The target is a bacterial transcriptional regulator of the XRE family, possibly just one domain of the full protein. The site lies mainly along its C-terminal helices, where nonpolar side chains are bordered by charged ones.

Target sequence: MDNKKKLGLKIKELRKRKGLTQEQLAELIDMEQNSISVIESGRNFPTLGTLEKIAQILEVNLSDFFNYDYIDDIETIKASTKDIIRKMDDNQIRQLFKYVKSI

Starting design, an 80-residue minibinder: SLRAMREATLKALKILLEALVDVIDERQAELRRVKKRYKKKGSKKDKKRIDELEMRISLAQEVKNMTAIQIDKIEAQLAQ

The predicted pose of the binder on its target:
Amino acid sequence: MDNKKKLGLKIKELRKRKGLTQEQLAELIDMEQNSISVIESGRNFPTLGTLEKIAQILEVNLSDFFNYDYIDDIETIKASTKDIIRKMDDNQIRQLFKYVKSI
Amino acid sequence: SLRAMREATLKALKILLEALVDVIDERQAELRRVKKRYKKKGSKKDKKRIDELEMRISLAQEVKNMTAIQIDKIEAQLAQ
């Protein structure tokens, strides 16, 4: 996997941890959503200025973008959770909201 | 213990948050593709899909926002 793809995946990981969609991140750094998508897919290197803006919004150090420590068993749980949510109907999503709110 | 229970709940909520962001991202990407096609052809099928995607995105965003609120609450509790 080339360095552009590694960086893009790391940016995506850190963005998701912050709970931001691509559209939300793009809005916060005054860029088009497509520019975020292209960076995260590894098609372009972001400029240093763009990386600095992203780091500020995501509340990480610039060096965190280049820490490529590998994934553990948690990624299987994350993939399963995503699949469950993708398959929920509207009533199930509303029930999930009520459950989360009751915590 | 109460602290251990809060830490486990926090971990689960963070996993949920990331999954919700993933699903929203995917649906927003599909929405953009369907809107582009609808602009070109104007089909009733595409209009119905747009409406469905917009509702599903909105519902998922509500859960995402509440999940973020609950994460902040538990993090504050753990900081005390």
């Amino acid at each position: 996997m080339d360095n552009k793809k590694k960086l893009g995946l790391k940016i995506k990981e850190l963005r998701k941890r912050k709970g931001l969609t691509q559209e939300q991140l793009a809005e916060l750094i005054d860029m088009e959503q497509n520019s975020i998508s292209v960076i995260e897919s590894g098609r372009n290197f972001p400029t240093l200025g763009t990386l600095e803006k992203i780091a500020q919004i995501l509340e990480v150090n610039l060096s965190d973008f280049f820490n490529y420590d590998y994934i553990d068993d948690i990624e299987t749980i994350k993939a399963s959770t995503k699949d469950i949510i993708r398959k929920m109907d509207d009533n199930q999503i509303r029930q999930l909201f009520k459950y989360v709110k009751s915590i | 213990s109460l602290r251990a229970m809060r830490e486990a709940t926090l971990k689960a909520l963070k996993i949920l948050l990331e999954a919700l962001v993933d699903v929203i991202d995917e649906r927003q990407a599909e929405l953009r593709r369907v809107k582009k096609r609808y602009k070109k052809k104007g089909s009733k099928k595409d209009k119905k899909r747009i409406d469905e995607l917009e509702m599903r995105i909105s519902l998922a965003q509500e859960v995402k926002n509440m999940t973020a609120i609950q994460i902040d609450k538990i993090e504050a509790q753990l900081a005390q």

The binder's first helix runs along the target's Ile77, Thr81 and Ile85, and its second covers the target's Asp90 to Ile103. There are also contacts nearer the target's N-terminus, around Lys16 to Glu23. All structures and binding outcomes here are computed, not measured. Every swap is in the binder, and each variant is compared with the baseline, the best design up to that point.

## Position 16

Swapping Leu16 to Ile leaves predicted affinity about the same. The leucine rests against the target's Ile85, whereas the isoleucine only grazes Ile85 and Thr81, and binder Leu13 picks up the target's Ile103. A close fit at 16 seems optional. The starting design remains the baseline.

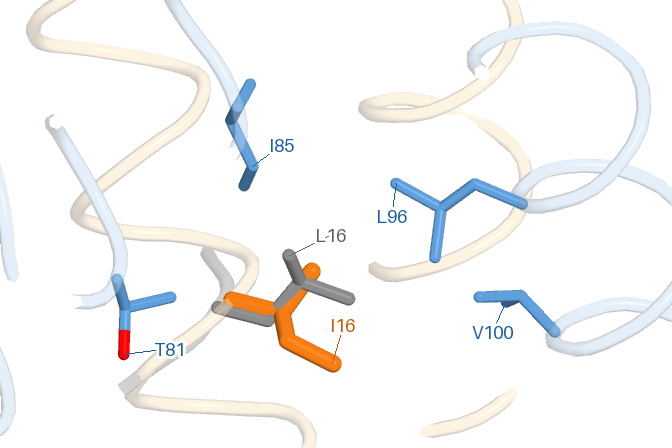
Leu16 to Ile near the target's Thr81, Ile85, Leu96 and Val100, with the old side chain gray, the new one orange and target residues blue. The close-ups each come from a single predicted structure, whose polar contacts are dashed; the discussion ignores those that don't recur across predictions.

## Positions 20, 27 and 62

With Leu20 to Tyr, Arg27 to Glu and Glu62 to Ala, predicted affinity falls. Tyr20 keeps the target's Ile85 and reaches Leu96, and Ala62 still meets its Phe97. Glu27, however, cannot donate the hydrogen bond that arginine makes to the target's Arg86 backbone. Binder Arg56 also loses its salt bridge to the target's Asp90, although binder Asp22 gains one to Lys82. No single swap can be blamed, and none is kept.

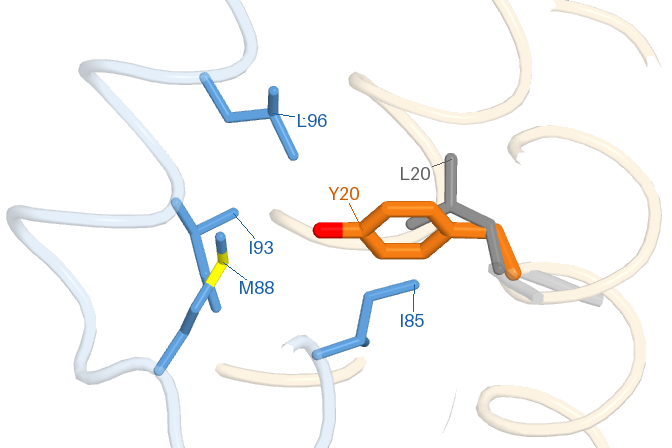
Leu20 to Tyr among the target's Ile85, Met88, Ile93 and Leu96.

## Positions 18, 19 and 62

Glu18 to Phe, Ala19 to Tyr and Glu62 to Tyr give what is expected to be a far weaker binder. The complex cannot be modelled reliably, so only the old contacts offer clues. Glu18 pairs with the target's Lys78, which phenylalanine cannot do through charge, and Ala19 sits against its Thr81 and Lys82, where a ring may not fit. The baseline stands.

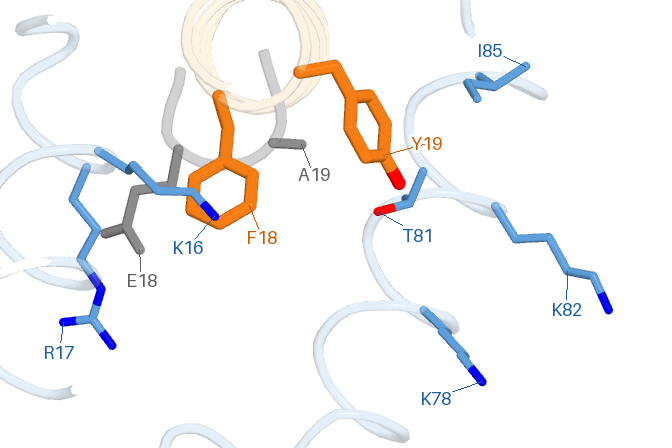
Glu18 to Phe and Ala19 to Tyr near the target's Lys16, Arg17, Lys78, Thr81, Lys82 and Ile85.

## Positions 23, 28 and 55

The predicted effect of Val23 to Thr, Gln28 to Tyr and Met55 to Lys is negative. Threonine puts a hydroxyl where valine has a methyl, keeping the target's Ile85 but losing Arg86. Tyr28 still lies against the target's Glu23, without glutamine's hydrogen bond. Lys55 gains a salt bridge to the target's Asp90, apparently too little to compensate, and the variant is dropped.

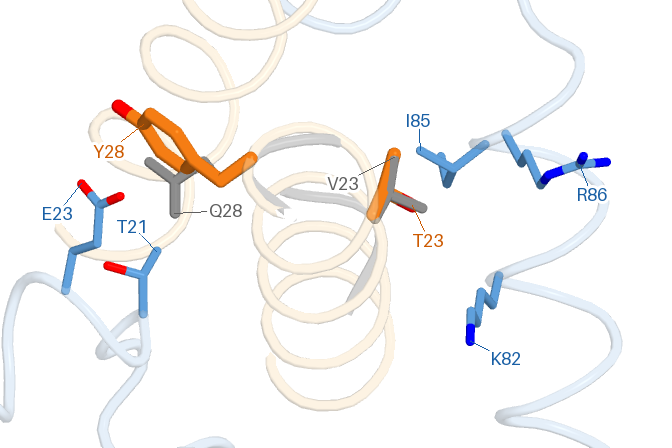
Val23 to Thr and Gln28 to Tyr near the target's Thr21, Glu23, Lys82, Ile85 and Arg86.

## Positions 55, 56 and 62

Met55 to Gln, Arg56 to Lys and Glu62 to Asp make predicted affinity rise. Gln55 only brushes the target's Asp90 and Arg94, and Asp62 meets its Phe97 as glutamate does. Lys56 preserves the salt bridge to the target's Asp90 but gives up the hydrogen bond to its Met88 backbone. Glutamine may suit this charged edge better than methionine, but the contacts do not explain the gain. All three swaps enter the baseline.

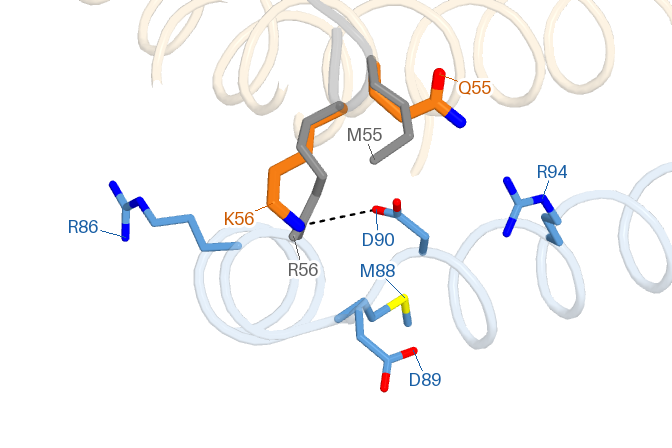
Arg56 to Lys and Met55 to Gln near the target's Arg86, Met88, Asp89, Asp90 and Arg94.

## Positions 9, 13 and 64

After Thr9 to Glu, Leu13 to Asp and Lys64 to Tyr, predicted affinity falls sharply. No dependable binding arrangement emerges. In the baseline, Thr9 and Leu13 skim the target's Ile103, and Lys64 hydrogen-bonds to its Gly19 backbone and Gln24. Placing acids beside a nonpolar side chain could be costly, as could removing the lysine's amine. These swaps are discarded.

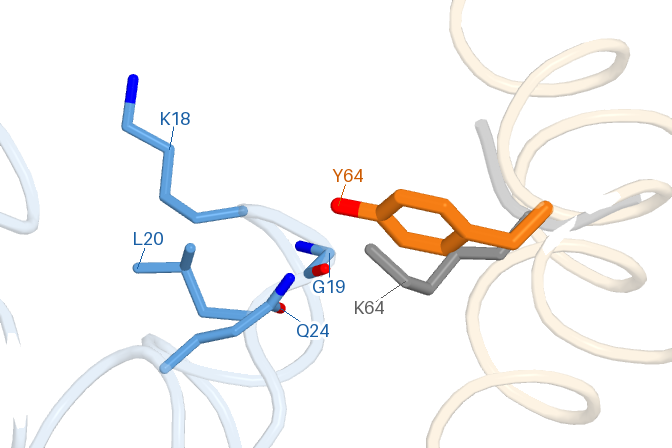
Lys64 to Tyr, overlaid on the baseline pose, near the target's Lys18, Gly19, Leu20 and Gln24.

## Position 28

Gln28 to Leu has a strongly negative predicted effect. The model no longer places the binder with any certainty. Glutamine hydrogen-bonds to the target's Glu23, and leucine offers that carboxylate no polar partner. Yet the earlier Tyr28 variant also lacks this bond and still docks, so its loss is unlikely to be the whole explanation. Gln28 stays.

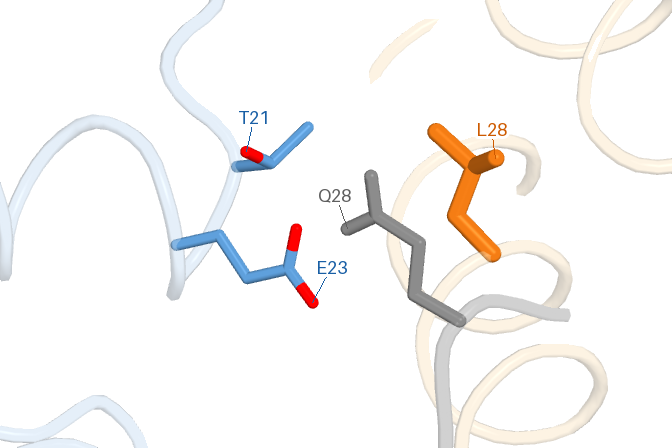
Gln28 to Leu, overlaid on the baseline pose, beside the target's Thr21 and Glu23.

## Position 16

Leu16 to Val makes no appreciable difference to predicted affinity. In this baseline the leucine touches the target's Ile85 and Leu96, while the shorter valine only just reaches Thr81 and Ile85. As with isoleucine, looser packing seems tolerated. The baseline keeps leucine.

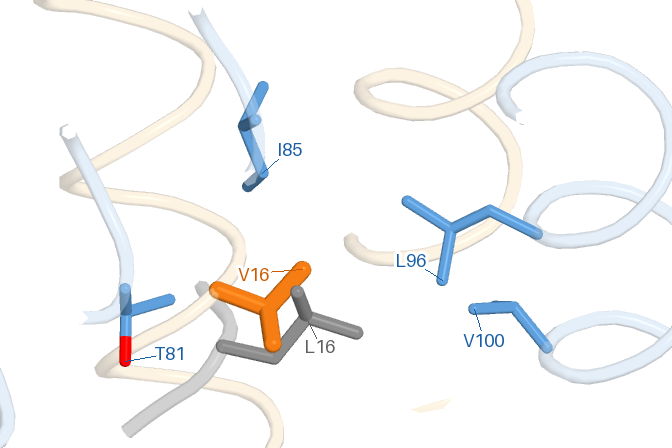
Leu16 to Val near the target's Thr81, Ile85, Leu96 and Val100.

## Position 60

Changing Ala60 to Leu yields what is expected to be a stronger binder. Alanine hardly reaches the target's Ile93, whereas leucine settles against it, plausibly filling spare room with nonpolar surface. Binder Lys56 now also touches Ile93 and hydrogen-bonds to the target's Met88 backbone. Meanwhile binder Leu17, Val21 and Ile24 let go of the target's Gly19 and Thr21, so those contacts appear dispensable. This swap, made alone, earns the credit and joins the baseline.

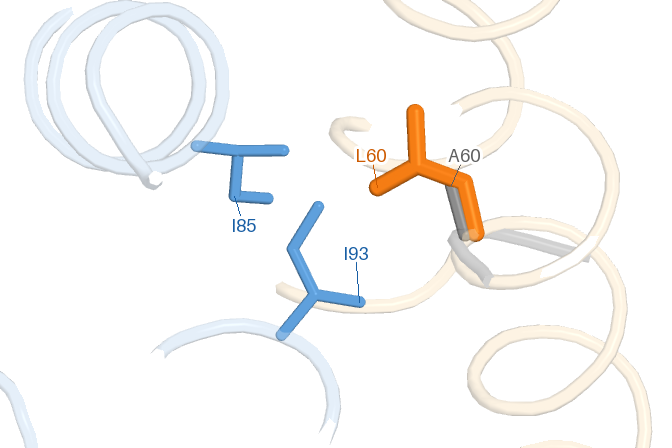
Ala60 to Leu beside the target's Ile85 and Ile93, with the old binder overlaid on the new pose.

## Position 73

The predicted effect of Lys73 to Arg is neutral. Both basic side chains hydrogen-bond to the backbone of the target's Ile103, so either seems to serve. Nearby, binder Gln70 trades contact with Ile103 for a hydrogen bond to the target's Val100 backbone. Lys73 is retained.

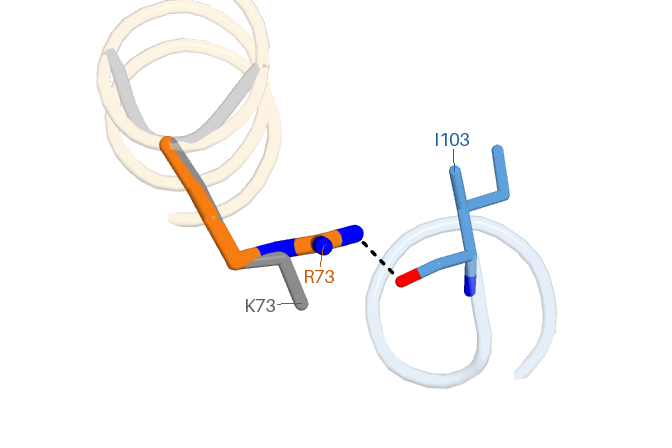
Lys73 to Arg at the target's Ile103, with the old binder overlaid on the new pose.

## Positions 55, 56 and 59

Predicted affinity falls with Gln55 to Asp, Lys56 to Leu and Leu59 to Glu. Asp55 makes no lasting contact, and Leu56 loses the bonds to the target's Asp90 and Met88 while scarcely reaching Ile93. Glu59 forms a salt bridge with the target's Arg94, but gives up Ile93 and brings negative charge close to Asp90. Lost nonpolar contact and charge repulsion may both contribute. The baseline is unchanged.

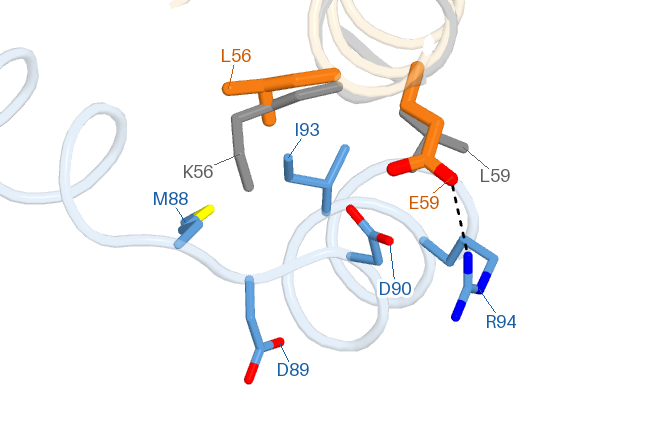
Leu59 to Glu and Lys56 to Leu near the target's Met88, Asp89, Asp90, Ile93 and Arg94.

## Positions 27, 55 and 56

Arg27 to Lys, Gln55 to Glu and Lys56 to Phe leave predicted affinity roughly level. Lys27 loses the hydrogen bond to the target's Arg86 backbone. Glu55 pairs with the target's Arg94, though it sits near the like charge of Asp90. Phe56 abandons lysine's polar bonds but holds the target's Ile93, and binder Leu60 gains Ile85.

The salt bridge from 56 is therefore replaceable in this setting. Comparison with the previous variant suggests that covering Ile93 matters more, though neither variant isolates this. The swaps are not carried forward.

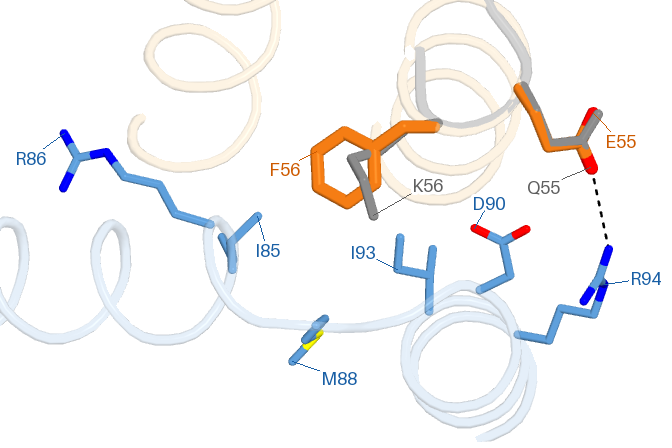
Lys56 to Phe and Gln55 to Glu near the target's Ile85, Asp90, Ile93 and Arg94, with the old binder overlaid on the new pose.

## Positions 13, 23 and 66

Combining Leu13 to Tyr, Val23 to Ile and Met66 to Leu sends predicted affinity down steeply. Ile23 and Leu66 keep their predecessors' partners, the latter on the target's Phe97, Val100 and Lys101, and Tyr13 adds contact with its Val100 and Ile103. Binder Gln70, however, loses its packing against those last two, and its hydrogen bond shifts from the Lys101 backbone to that of Val100. The ring may crowd it out, but the contacts do not clearly account for so large a drop. The baseline holds.

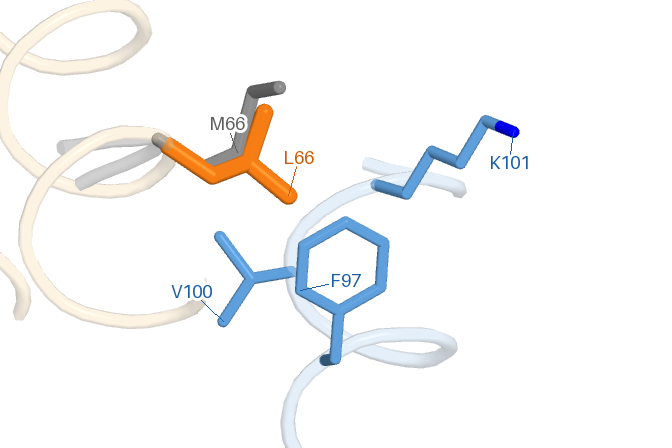
Met66 to Leu against the target's Phe97, Val100 and Lys101, with the old binder overlaid on the new pose.

## Positions 12, 13 and 15

A much weaker binder is expected from Ala12 to Gln, Leu13 to Trp and Ile15 to Leu. Gln12 finds no consistent partner. Ile15 nestles against the target's Ile77, Lys78 and Thr81, whereas leucine, which branches farther from the backbone, merely grazes Ile74 and Ile77. Trp13 reaches the target's Val100 and Ile103, while binder Gln70 and Lys73 both lose Ile103. A poorer fit at 15 and crowding from 13 are both plausible causes, and nothing is kept.

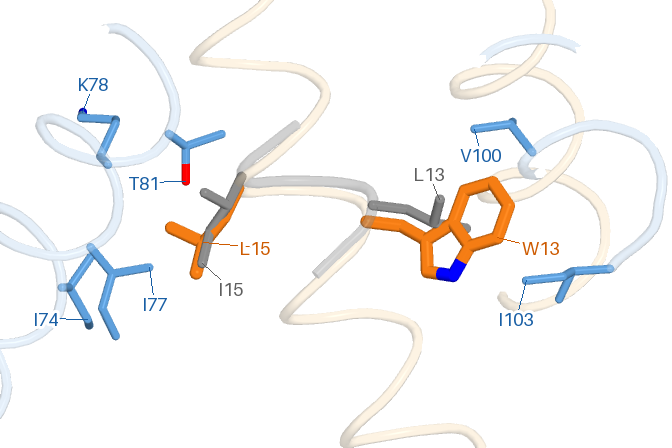
Ile15 to Leu and Leu13 to Trp near the target's Ile74, Ile77, Lys78, Thr81, Val100 and Ile103.

## Positions 15, 59 and 70

The predicted effect of Ile15 to Asn, Leu59 to Val and Gln70 to Met is large and negative. Polar Asn15 loses the target's Ile77 and only skims Lys78 and Thr81. Val59 retains the target's Ile93 and Arg94 but falls short of Asp90. Met70 covers the target's Val100 and Ile103 without glutamine's hydrogen bond to the Lys101 backbone, and binder Lys73 loses its bond to Ile103. With losses on both helices the cause cannot be narrowed down, and the variant is set aside.

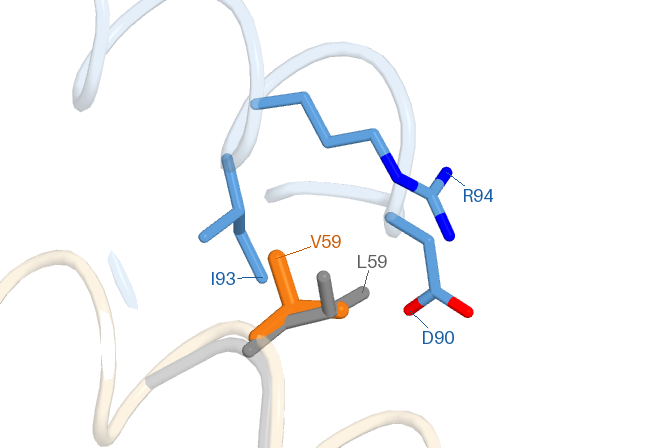
Leu59 to Val beside the target's Asp90, Ile93 and Arg94, with the old binder overlaid on the new pose.

## Position 16

Leu16 to Val, now with Leu60 present, again leaves predicted affinity essentially unchanged. Firm contact with the target's Ile85 becomes a light touch on Thr81 and Ile85. Binder Gln70 also loses the target's Ile103, so that loss alone probably does not explain the steep falls seen earlier. Leu16 remains.

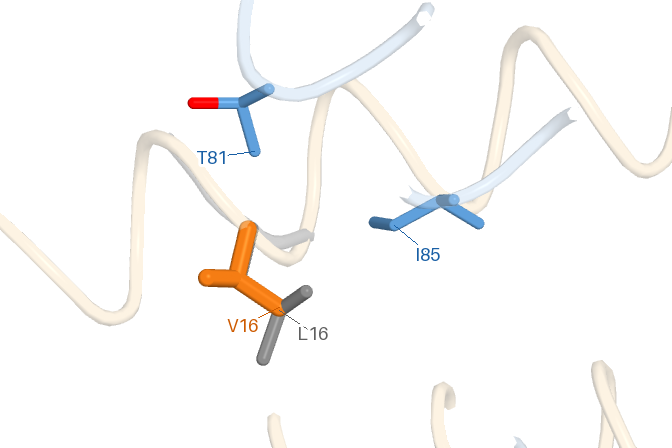
Leu16 to Val near the target's Thr81 and Ile85, with the old binder overlaid on the new pose.

## Position 68

With Ala68 to Lys, predicted affinity holds about steady. Neither side chain engages the target persistently, which presumably leaves the added charge with little to do. The baseline keeps alanine.

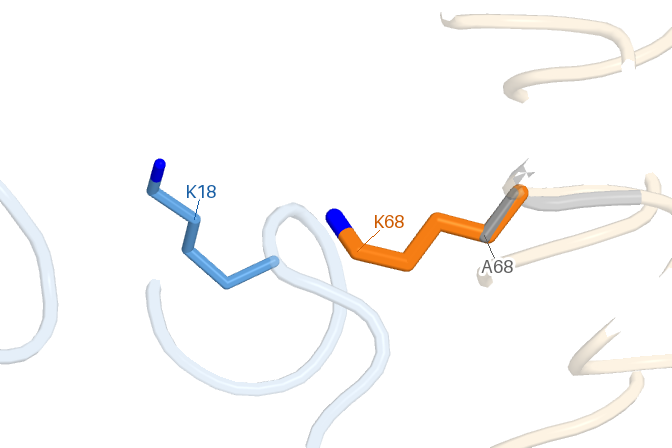
Ala68 to Lys with the target's Lys18, the old binder overlaid on the new pose.

## What the target wants

The best design overall carries Met55 to Gln, Arg56 to Lys, Ala60 to Leu and Glu62 to Asp. It is predicted to bind more strongly than the starting design, and its interface is modelled with confidence.

Final sequence: SLRAMREATLKALKILLEALVDVIDERQAELRRVKKRYKKKGSKKDKKRIDELEQKISLLQDVKNMTAIQIDKIEAQLAQ

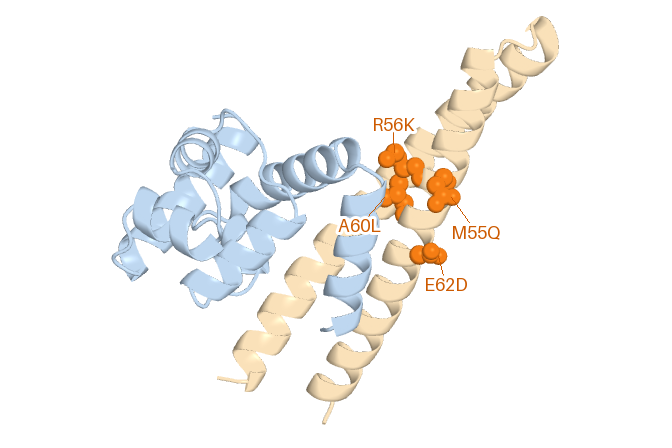
The final complex, with the target pale blue, the binder pale orange and side chains that differ from the start as orange spheres.

The predictions favor nonpolar cover along the target's C-terminal helices. On the binder's first helix, that means isoleucine at 15 against the target's Ile77 and Thr81, a small residue at 19, and Leu20 and Val23 around its Ile85, while 16 accepts leucine, isoleucine or valine. On the second helix, Leu59 and Leu60 cover the target's Ile93, with leucine at 60 the best-supported gain. Binder Val63 and Met66 continue across the target's Leu96, Phe97 and Val100.

Polar contacts line the edges of the favored design. Binder Glu18, Asp22 and Glu26 pair with the target's Lys78, Lys82 and Arg86, and Lys56 pairs with its Asp90, though a variant with phenylalanine there fares about as well. Binder Gln70 and a basic residue at 73 donate hydrogen bonds to the target's C-terminal backbone.

The predictions disfavor leucine at 28, even though Gln28 is not among the final contacts. More tentatively, since these swaps come in groups, they argue for avoiding rings at 13, 18 and 19, acids at 13 and 59, and leucine or asparagine in place of Ile15.